# A minibinder and its interface with a COQ10 START domain protein

The target was the coenzyme Q-binding protein COQ10 START domain-containing protein from Psathyrellaceae.

Target sequence: MPRNTRAPPLVTEGVFTASASSLINASREEVWNVVLDFNSYPQWNPFSRGNCSRLLRQAHPDPTPAEDKHLAVTAHVPPTMGSPGLFGETHLFAVITVIDHDNYRAAWELSPSFLLPSWLLRSERWQILTEGPGGEANYETFEVLSGLSAYPMRLFVGEGIQLGFRAFADSLREKVEALKGGFKRKIDSK

Starting binder sequence: DIEEAEELFEEAVELADSNPDDWDEDVLESIREKLGKAFLAALEKLKEDDPDVREAAKDLFMRILPFIINVSEELEEEEEEEEE

The predicted pose of the binder on its target:
Amino acid sequence: MPRNTRAPPLVTEGVFTASASSLINASREEVWNVVLDFNSYPQWNPFSRGNCSRLLRQAHPDPTPAEDKHLAVTAHVPPTMGSPGLFGETHLFAVITVIDHDNYRAAWELSPSFLLPSWLLRSERWQILTEGPGGEANYETFEVLSGLSAYPMRLFVGEGIQLGFRAFADSLREKVEALKGGFKRKIDSK
Amino acid sequence: DIEEAEELFEEAVELADSNPDDWDEDVLESIREKLGKAFLAALEKLKEDDPDVREAAKDLFMRILPFIINVSEELEEEEEEEEE
Repeated sequence: MPRNTRAPPLVTEGVFTASASSLINASREEVWNVVLDFNSYPQWNPFSRGNCSRLLRQAHPDPTPAEDKHLAVTAHVPPTMGSPGLFGETHLFAVITVIDHDNYRAAWELSPSFLLPSWLLRSERWQILTEGPGGEANYETFEVLSGLSAYPMRLFVGEGIQLGFRAFADSLREKVEALKGGFKRKIDSK
Repeated sequence: DIEEAEELFEEAVELADSNPDDWDEDVLESIREKLGKAFLAALEKLKEDDPDVREAAKDLFMRILPFIINVSEELEEEEEEEEE
């Protein structure tokens, strides 16, 4: 089977980008498992409130993230675990373009439609795990936005989106480290 | 002019408030036309000298874009179902 050779876009290829990173005291595999557990996001993620893998007409499709599966995302801009302000919640439909378990890379793109063609808005999100200096996980994420609407978005929601990315990276670290710390405490106390 | 853009947006919202199963090609085209006109007008009015007009244009843009995204998400889900 051909491997997906898609490379992340350069940050300068779009109208604007948002990005964040965190160094997580856990293995890449431990972080990766949380990153791909989309259904857990409402429990801990103030930015991406719902990531729901979709297959047509399946009441219970295999929810495992995979390339070419669709993803329904609920985002809060600005990020919040509580109720969003008026217009602070957006529901978008995306396609998963990369799931690379060997290199811990995932990506998805906003799906174009009749009402939302690519010239109006394009968005590509990447999540990448690399090994840190002590064997920790270095989590990096970024999104490159382009299309005509990205210009006013940069002006009016760019800061909120960037706060969302910061919140995503921080809450992922907190979630993973809490799971590891709680699991470690149980083991040690036996 | 910004008032006309706001009216076009509200008309698109009213059309989209119907059951998505009832959206035929003519309804979808009318929604797209009204949203496109309202969006472009809001974008142009962001450059106006009058700050009240610029604020109204910002407010309209902030309503239009999420609406387009949300309706497109609904439309994508229906197309996926039809393919099965």

Every structure and binding outcome here was predicted by computer, and none was measured in an experiment.

## Helices 2 and 3 of the binder

With tyrosine in place of Leu28 and threonine in place of Asn70, predicted binding was greatly reduced. On binder helix 2, Leu28 had rested against the target's Phe114. On helix 3, Asn70 had lain against the target's His91 and hydrogen-bonded to its backbone. The variant could not be placed reliably, perhaps because tyrosine was too bulky or threonine too short to reach that backbone. The starting sequence remained the working design.

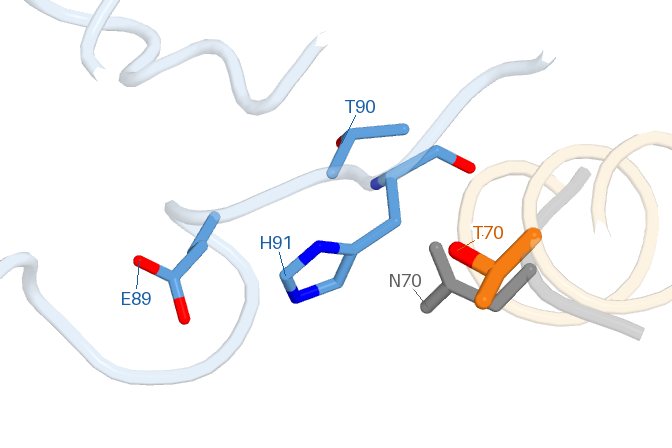
Threonine (orange) in place of Asn70 (gray), with the variant laid onto the earlier design's pose beside target Glu89, Thr90 and His91 (blue). Each close-up shows one of several predicted models, with close polar atoms joined by dashes; some don't hold up in repeat predictions, and the text doesn't count them.

The takeaway for isoleucine in place of Leu65 and valine in place of Glu83 was that modelled binding deteriorated sharply. Both positions lay on helix 3, where Leu65 had met the target's Ser149 and Met153, while Glu83 had no regular partner. No dependable pose emerged, and the swaps were dropped. Isoleucine branches closer to the backbone than leucine and may have fitted poorly, though valine, a weak helix former, could also have contributed.

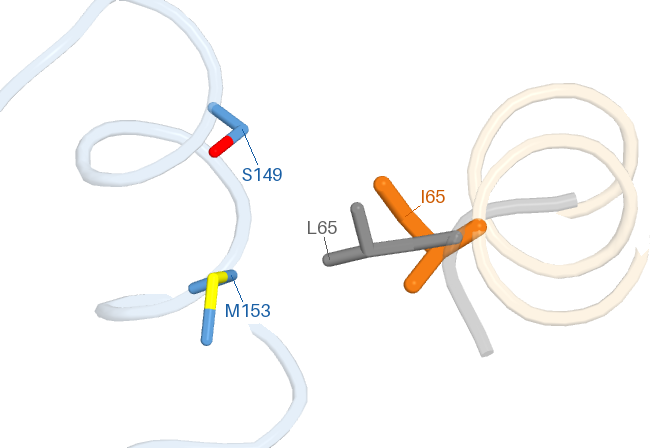
Isoleucine in place of Leu65, with target Ser149 and Met153.

## The acidic end of helix 3

With methionine in place of Arg32 and glutamine in place of Glu80, computed affinity fell steeply. Binder Arg32 had lain against Phe114 and Leu115 in a target loop, a reminder that arginine has a long nonpolar stem beneath its charge. Glu80 had touched the target's Leu56. Each swap removed a charge, but with the variant's position uncertain, their effects could not be separated. Neither was kept.

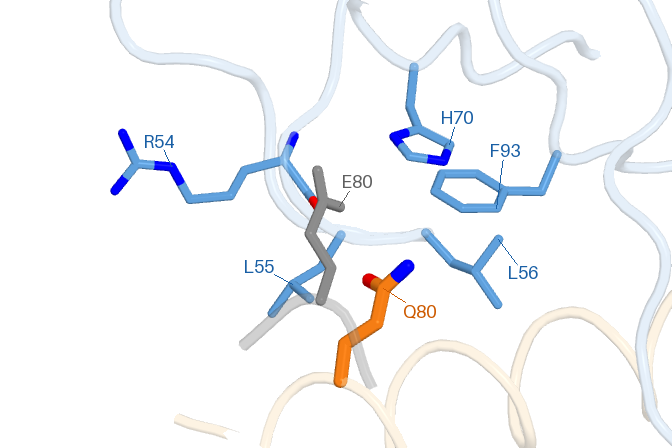
Glutamine in place of Glu80, with target Arg54, Leu56, His70 and Phe93.

Introduced together, isoleucine in place of Glu77 and asparagine in place of Glu84 were a predicted improvement for binding. Glu77 had leaned on the target's Arg54 and Phe93 and formed a salt bridge with that arginine, whereas Ile77 only grazed Arg54. Position 84, at the binder's tip, had no stable contact before or after. The contacts did not explain the gain, although they suggested that the salt bridge was dispensable. Both swaps entered the working design.

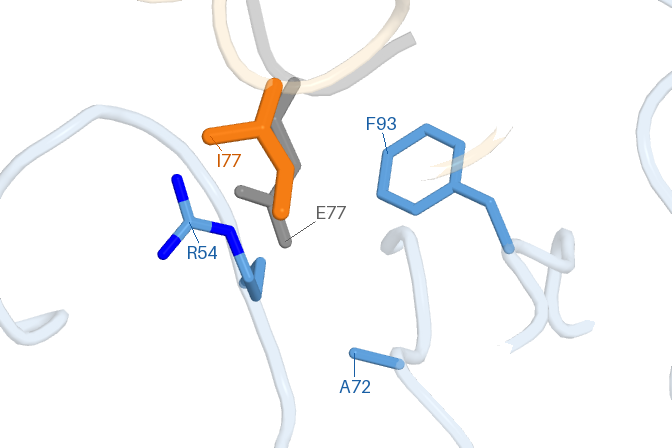
Isoleucine in place of Glu77, with target Arg54, Ala72 and Phe93.

## The target's His91 strand and nearby nonpolar surfaces

For isoleucine in place of Pro66 and leucine in place of Asn70, the predicted effect on binding was strongly unfavorable. Pro66, within helix 3, had only brushed the target's Thr90, while Asn70 had supplied the hydrogen bond to the backbone of target His91. A leucine side chain cannot make that bond, and removing proline may also have reshaped the helix. The variant had no convincing placement and was set aside.

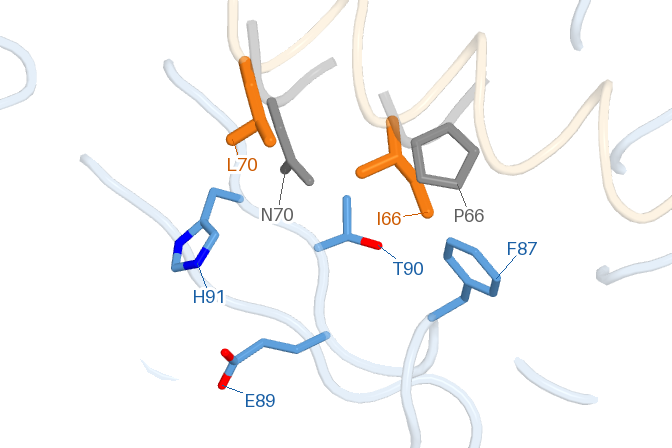
Leucine in place of Asn70 and isoleucine in place of Pro66, with target Phe87, Glu89, Thr90 and His91.

With valine in place of Ile31 and proline in place of Phe39, binding was expected to be much weaker. On helix 2, Ile31 had contacted the target's Leu115, and Phe39 its Leu120 and Ser149. Proline removed a broad aromatic surface along with a backbone hydrogen bond donor that a helix normally uses. That made it the likelier reason no clear complex formed, although valine also shortened a contacting side chain. Both swaps were discarded.

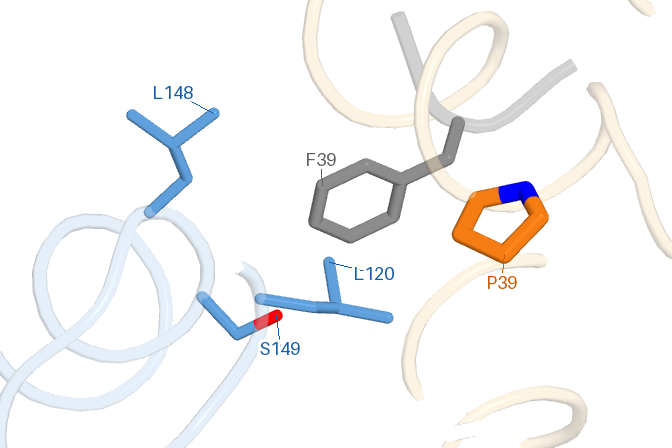
Proline in place of Phe39, with target Leu120, Leu148 and Ser149.

The upshot of leucine in place of Ile31 and aspartate in place of Asn70 was that predicted binding deteriorated badly. Leu31 merely skimmed the target's Leu115, against which isoleucine had fitted, and Asp70 lost both the packing and the hydrogen bond at target His91. Aspartate resembles asparagine in shape but is charged and lacks its donor group, so the amide itself may have mattered. A new contact between binder Leu75 and target Leu115 did not compensate, and the working design stood.

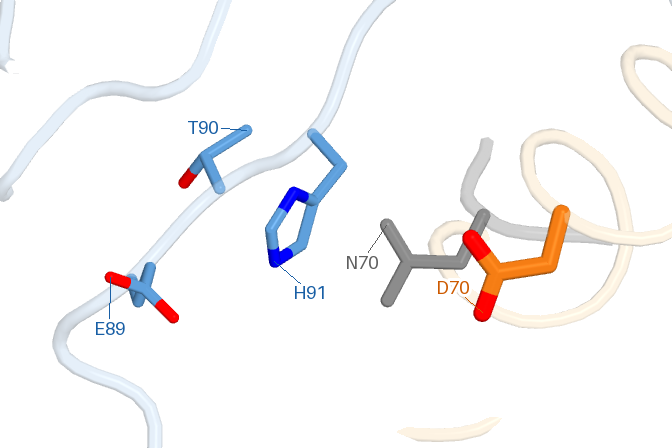
Aspartate in place of Asn70, with target Glu89, Thr90 and His91.

With leucine in place of both Asn70 and Glu73, modelled affinity dropped a long way. These residues sat about a helical turn apart and faced the same target strand, Asn70 at His91 and Glu73 across His91, Leu92 and Phe93. The variant had no trustworthy pose and was not kept. An exposed strand offers polar backbone groups as well as side chains, and covering them with leucines may have left them without partners.

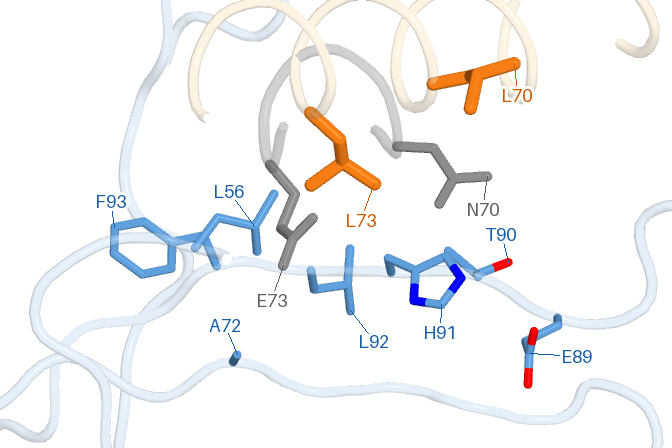
Leucine in place of Glu73 and Asn70, with target residues including Thr90, His91, Leu92 and Phe93.

## Around the target's Phe114 loop and Arg57

Introduced into the working design, leucine in place of Arg32 and tyrosine in place of Glu81 were a major setback for predicted binding. Arg32 had covered the target's Phe114 and Leu115, and Glu81, late in helix 3, had formed a salt bridge with target Arg57. Leucine might have seemed a natural match for that oily loop, yet the binder found no settled position. The cause remained unresolved, and both swaps were dropped.

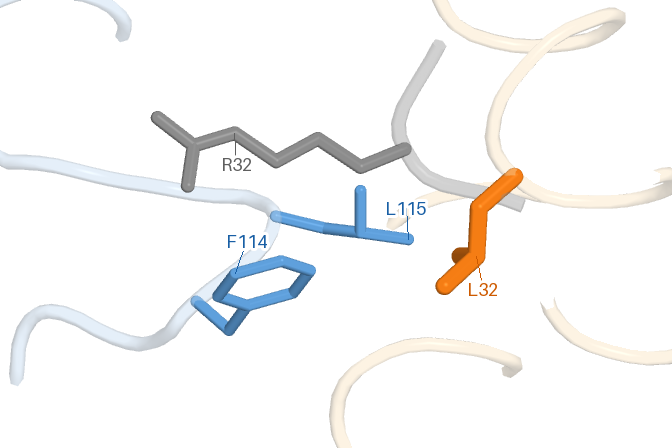
Leucine in place of Arg32, with target Phe114 and Leu115.

For leucine in place of both Met62 and Ile68, the computed effect on binding was very unfavorable. From helix 3, Met62 had reached the target's Phe87 and Val157, while Ile68 had nestled among its Leu115, Leu116 and Leu120. Both swaps preserved nonpolar character, so the loss of a reliable pose suggested that shape mattered at one or both sites. The working design was unchanged.

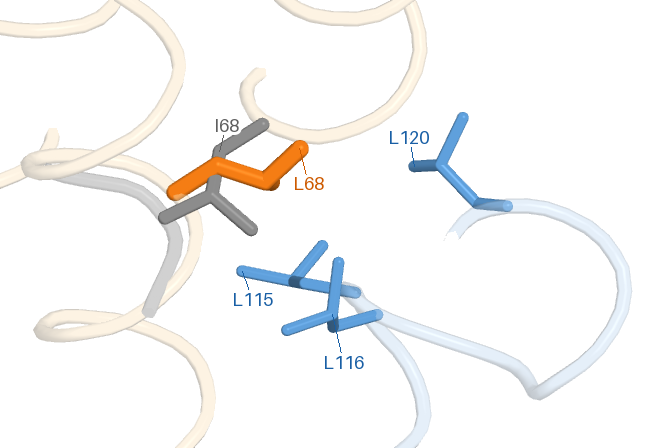
Leucine in place of Ile68, with target Leu115, Leu116 and Leu120.

With alanine in place of Leu40 and methionine in place of Glu81, predicted binding was roughly maintained. On helix 2, Leu40 had made only glancing contact with target Leu148, and alanine made no lasting contact. Met81 gave up the salt bridge to target Arg57 without finding another partner, and binder Ile68 lost touch with target Leu120. These interactions therefore appeared expendable, which pointed suspicion toward position 32 in the earlier step involving Tyr81. With no clear gain, the swaps were not carried forward.

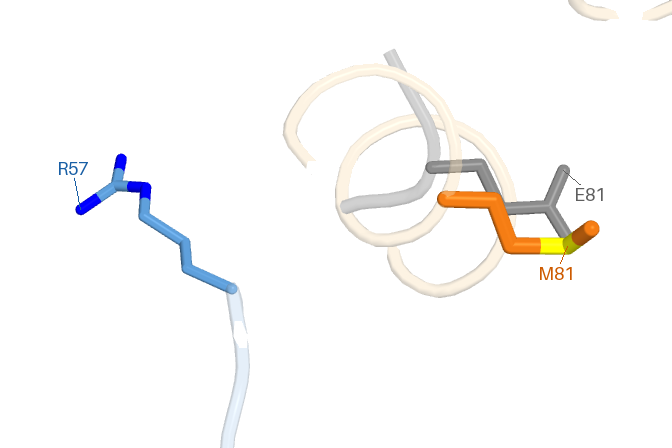
Methionine in place of Glu81, with target Arg57.

The takeaway for isoleucine in place of Arg32 and leucine in place of Ser72 was that computed binding worsened severely. Both original residues had engaged the same target loop, Arg32 at Phe114 and Leu115, and Ser72 against Leu116 with a hydrogen bond to Ser113. Leucine removed the hydroxyl and added bulk where there may have been little room, though the swap at 32 could have shared the blame. The variant could not be positioned with confidence and was rejected.

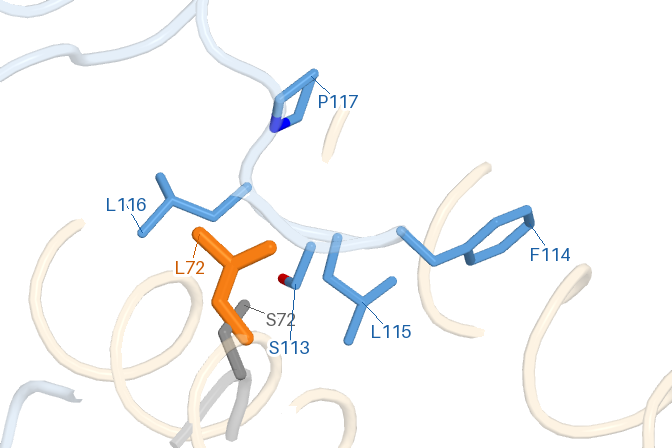
Leucine in place of Ser72, with the variant laid onto the earlier design's pose beside target Ser113, Phe114, Leu115 and Leu116.

With threonine in place of Arg32 and serine in place of Glu73, predicted affinity fell. Thr32 still met the target's Phe114 and Leu115. Ser73 lost target His91 but stayed against Leu92 and Phe93, adding a hydrogen bond to the latter's backbone, and binder Glu74 gained a salt bridge to target Arg57. However, binder Leu43 parted from target Leu148, and binder Ile68 from target Leu116 and Leu120. The lost packing may have outweighed the new polar links, and neither swap was retained.

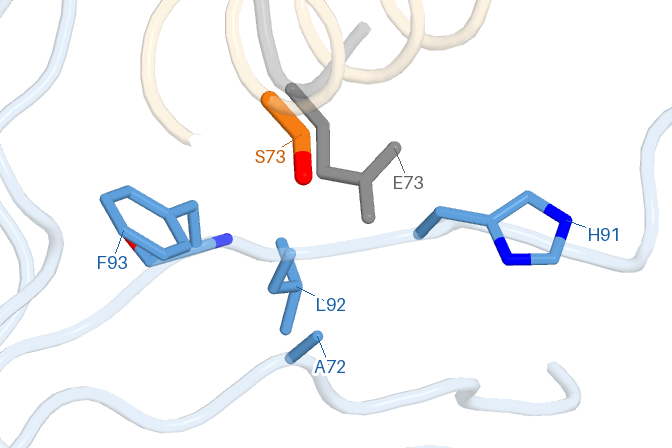
Serine in place of Glu73, with target Ala72, His91, Leu92 and Phe93.

Made together, methionine in place of Arg32 and aspartate in place of Glu82 were a large setback for modelled binding. Glu82, near the end of helix 3, had no consistent target partner, so disruption of Arg32's fit against target Phe114 and Leu115 was the simpler explanation. As with the earlier Met32 variant, no credible pose emerged. Aspartate favors helices less than glutamate, however, so it could not be cleared. The pair was dropped.

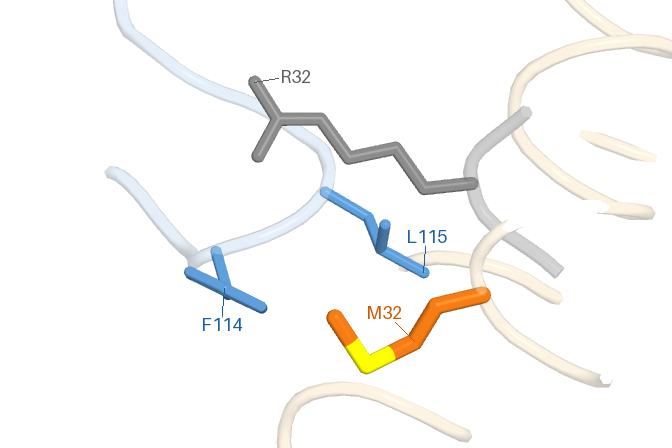
Methionine in place of Arg32, with target Phe114 and Leu115.

For isoleucine in place of Leu28 and leucine in place of Glu73, the expected effect on binding was heavily unfavorable. In the working design, Leu28 had only brushed the target's Phe114 and Leu115, whereas Glu73 had stretched along its His91, Leu92 and Phe93. Leucine at 73 again coincided with an uncertain pose, hinting at a poor match for that strand, though it was never tested alone. Neither swap was adopted.

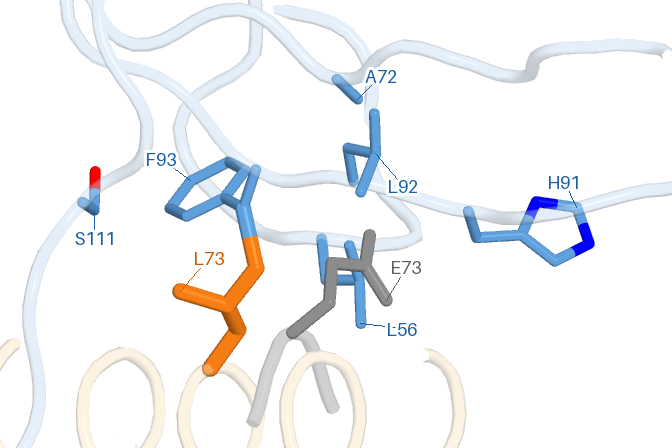
Leucine in place of Glu73, with target residues including His91, Leu92 and Phe93.

## The target helix at Phe156

With lysine in place of Leu46 and arginine in place of Lys58, predicted binding was drastically reduced. Leu46 on helix 2 and Lys58 on helix 3 had both pressed against the target's Phe156. The swaps put an extra positive charge and a broader charged group beside that ring, plausibly disturbing the packing around it. There was no reliable complex in which to check this, and the working design stayed as it was.

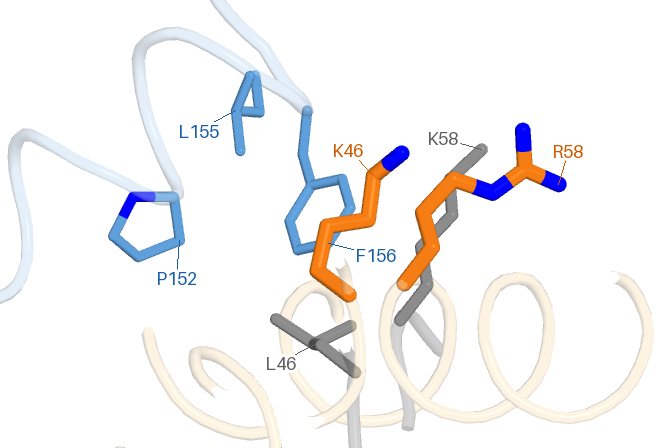
Lysine in place of Leu46 and arginine in place of Lys58, with target Pro152, Leu155 and Phe156.

The upshot of glutamate in place of Lys58 and leucine in place of Glu82 was that modelled binding deteriorated greatly. Glu82 had made no sustained contact, while Lys58 had lain on target Phe156. As with arginine at 58, the binder's placement became uncertain. Lysine's slender, flexible chain may have suited the ring better than either replacement, although each came with a second swap. This variant was also set aside.

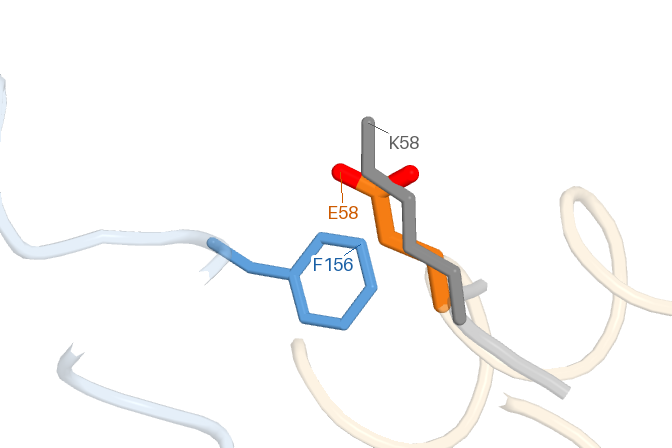
Glutamate in place of Lys58, with target Phe156.

## The target surface between Phe93 and Ser113

With glutamine in place of Glu76 and histidine in place of Glu80, predicted affinity rose. On helix 3, Gln76 preserved glutamate's contacts with the target's Phe93 and Ser113 and also reached Ser111, hydrogen-bonding to its backbone and side chain. Glutamine can donate hydrogen bonds as well as accept them, which probably suited this loop. His80 only grazed target His70, where Glu80 had skimmed target Arg54, Leu56, Arg57 and Phe93. The contacts favored Gln76 as the explanation, but no variant isolated it. Both swaps were kept.

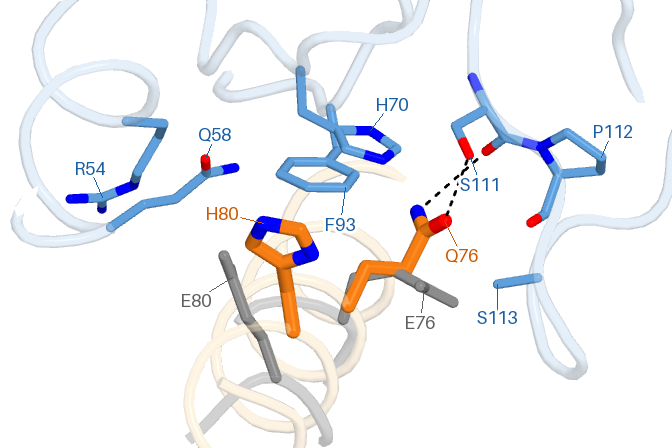
Glutamine in place of Glu76 and histidine in place of Glu80, with target residues including His70, Phe93, Ser111 and Ser113.

## The whole interface

That step produced the best design overall, carrying Gln76, Ile77, His80 and Asn84. It was predicted to bind far better than the starting sequence, with a confidently modelled interface in which Ile77 now rested against the target's Arg54 and Phe93.

Final binder sequence: DIEEAEELFEEAVELADSNPDDWDEDVLESIREKLGKAFLAALEKLKEDDPDVREAAKDLFMRILPFIINVSEELQIEEHEEEN

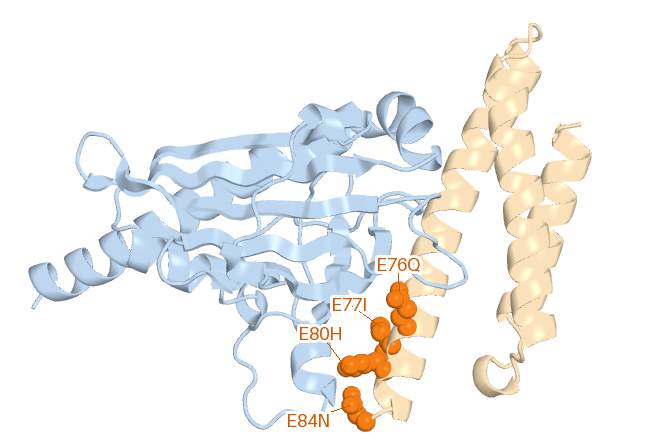
The whole final complex, with the target pale blue, the binder pale orange and side chains that differ from the start as orange spheres.

## What the target wants from a binder

The predictions favored a closely fitted nonpolar face spanning two binder helices. Phe39, Leu43, Leu46, Phe61, Met62 and Leu65, helped by Lys58, covered the target's helical stretch from Leu148 to Val157. Binder Leu28, Ile31, Arg32, Ile68, Val71 and Leu75 met the oily target loop from Phe114 to Leu120, and binder Ile69 reached target Thr90, Leu92 and Leu121. Arginine at 32 and lysine at 58 belonged to this face despite their charges.

Alongside it, the predictions favored neutral hydrogen-bonding side chains: asparagine at 70 for the backbone of target His91, a small serine at 72 for target Ser113, and glutamine at 76 for target Ser111. Binder Glu73 and Ile77 completed the packing around target Phe93.

They argued against proline at 39, added charge at 46, leucine at 70, 72 or 73, and the assumption that similar nonpolar residues were interchangeable. Because swaps came in pairs, each warning remained an inference. The predicted gains came from replacing glutamates near the binder's C-terminal end, where salt bridges seemed optional, while leaving the nonpolar face intact.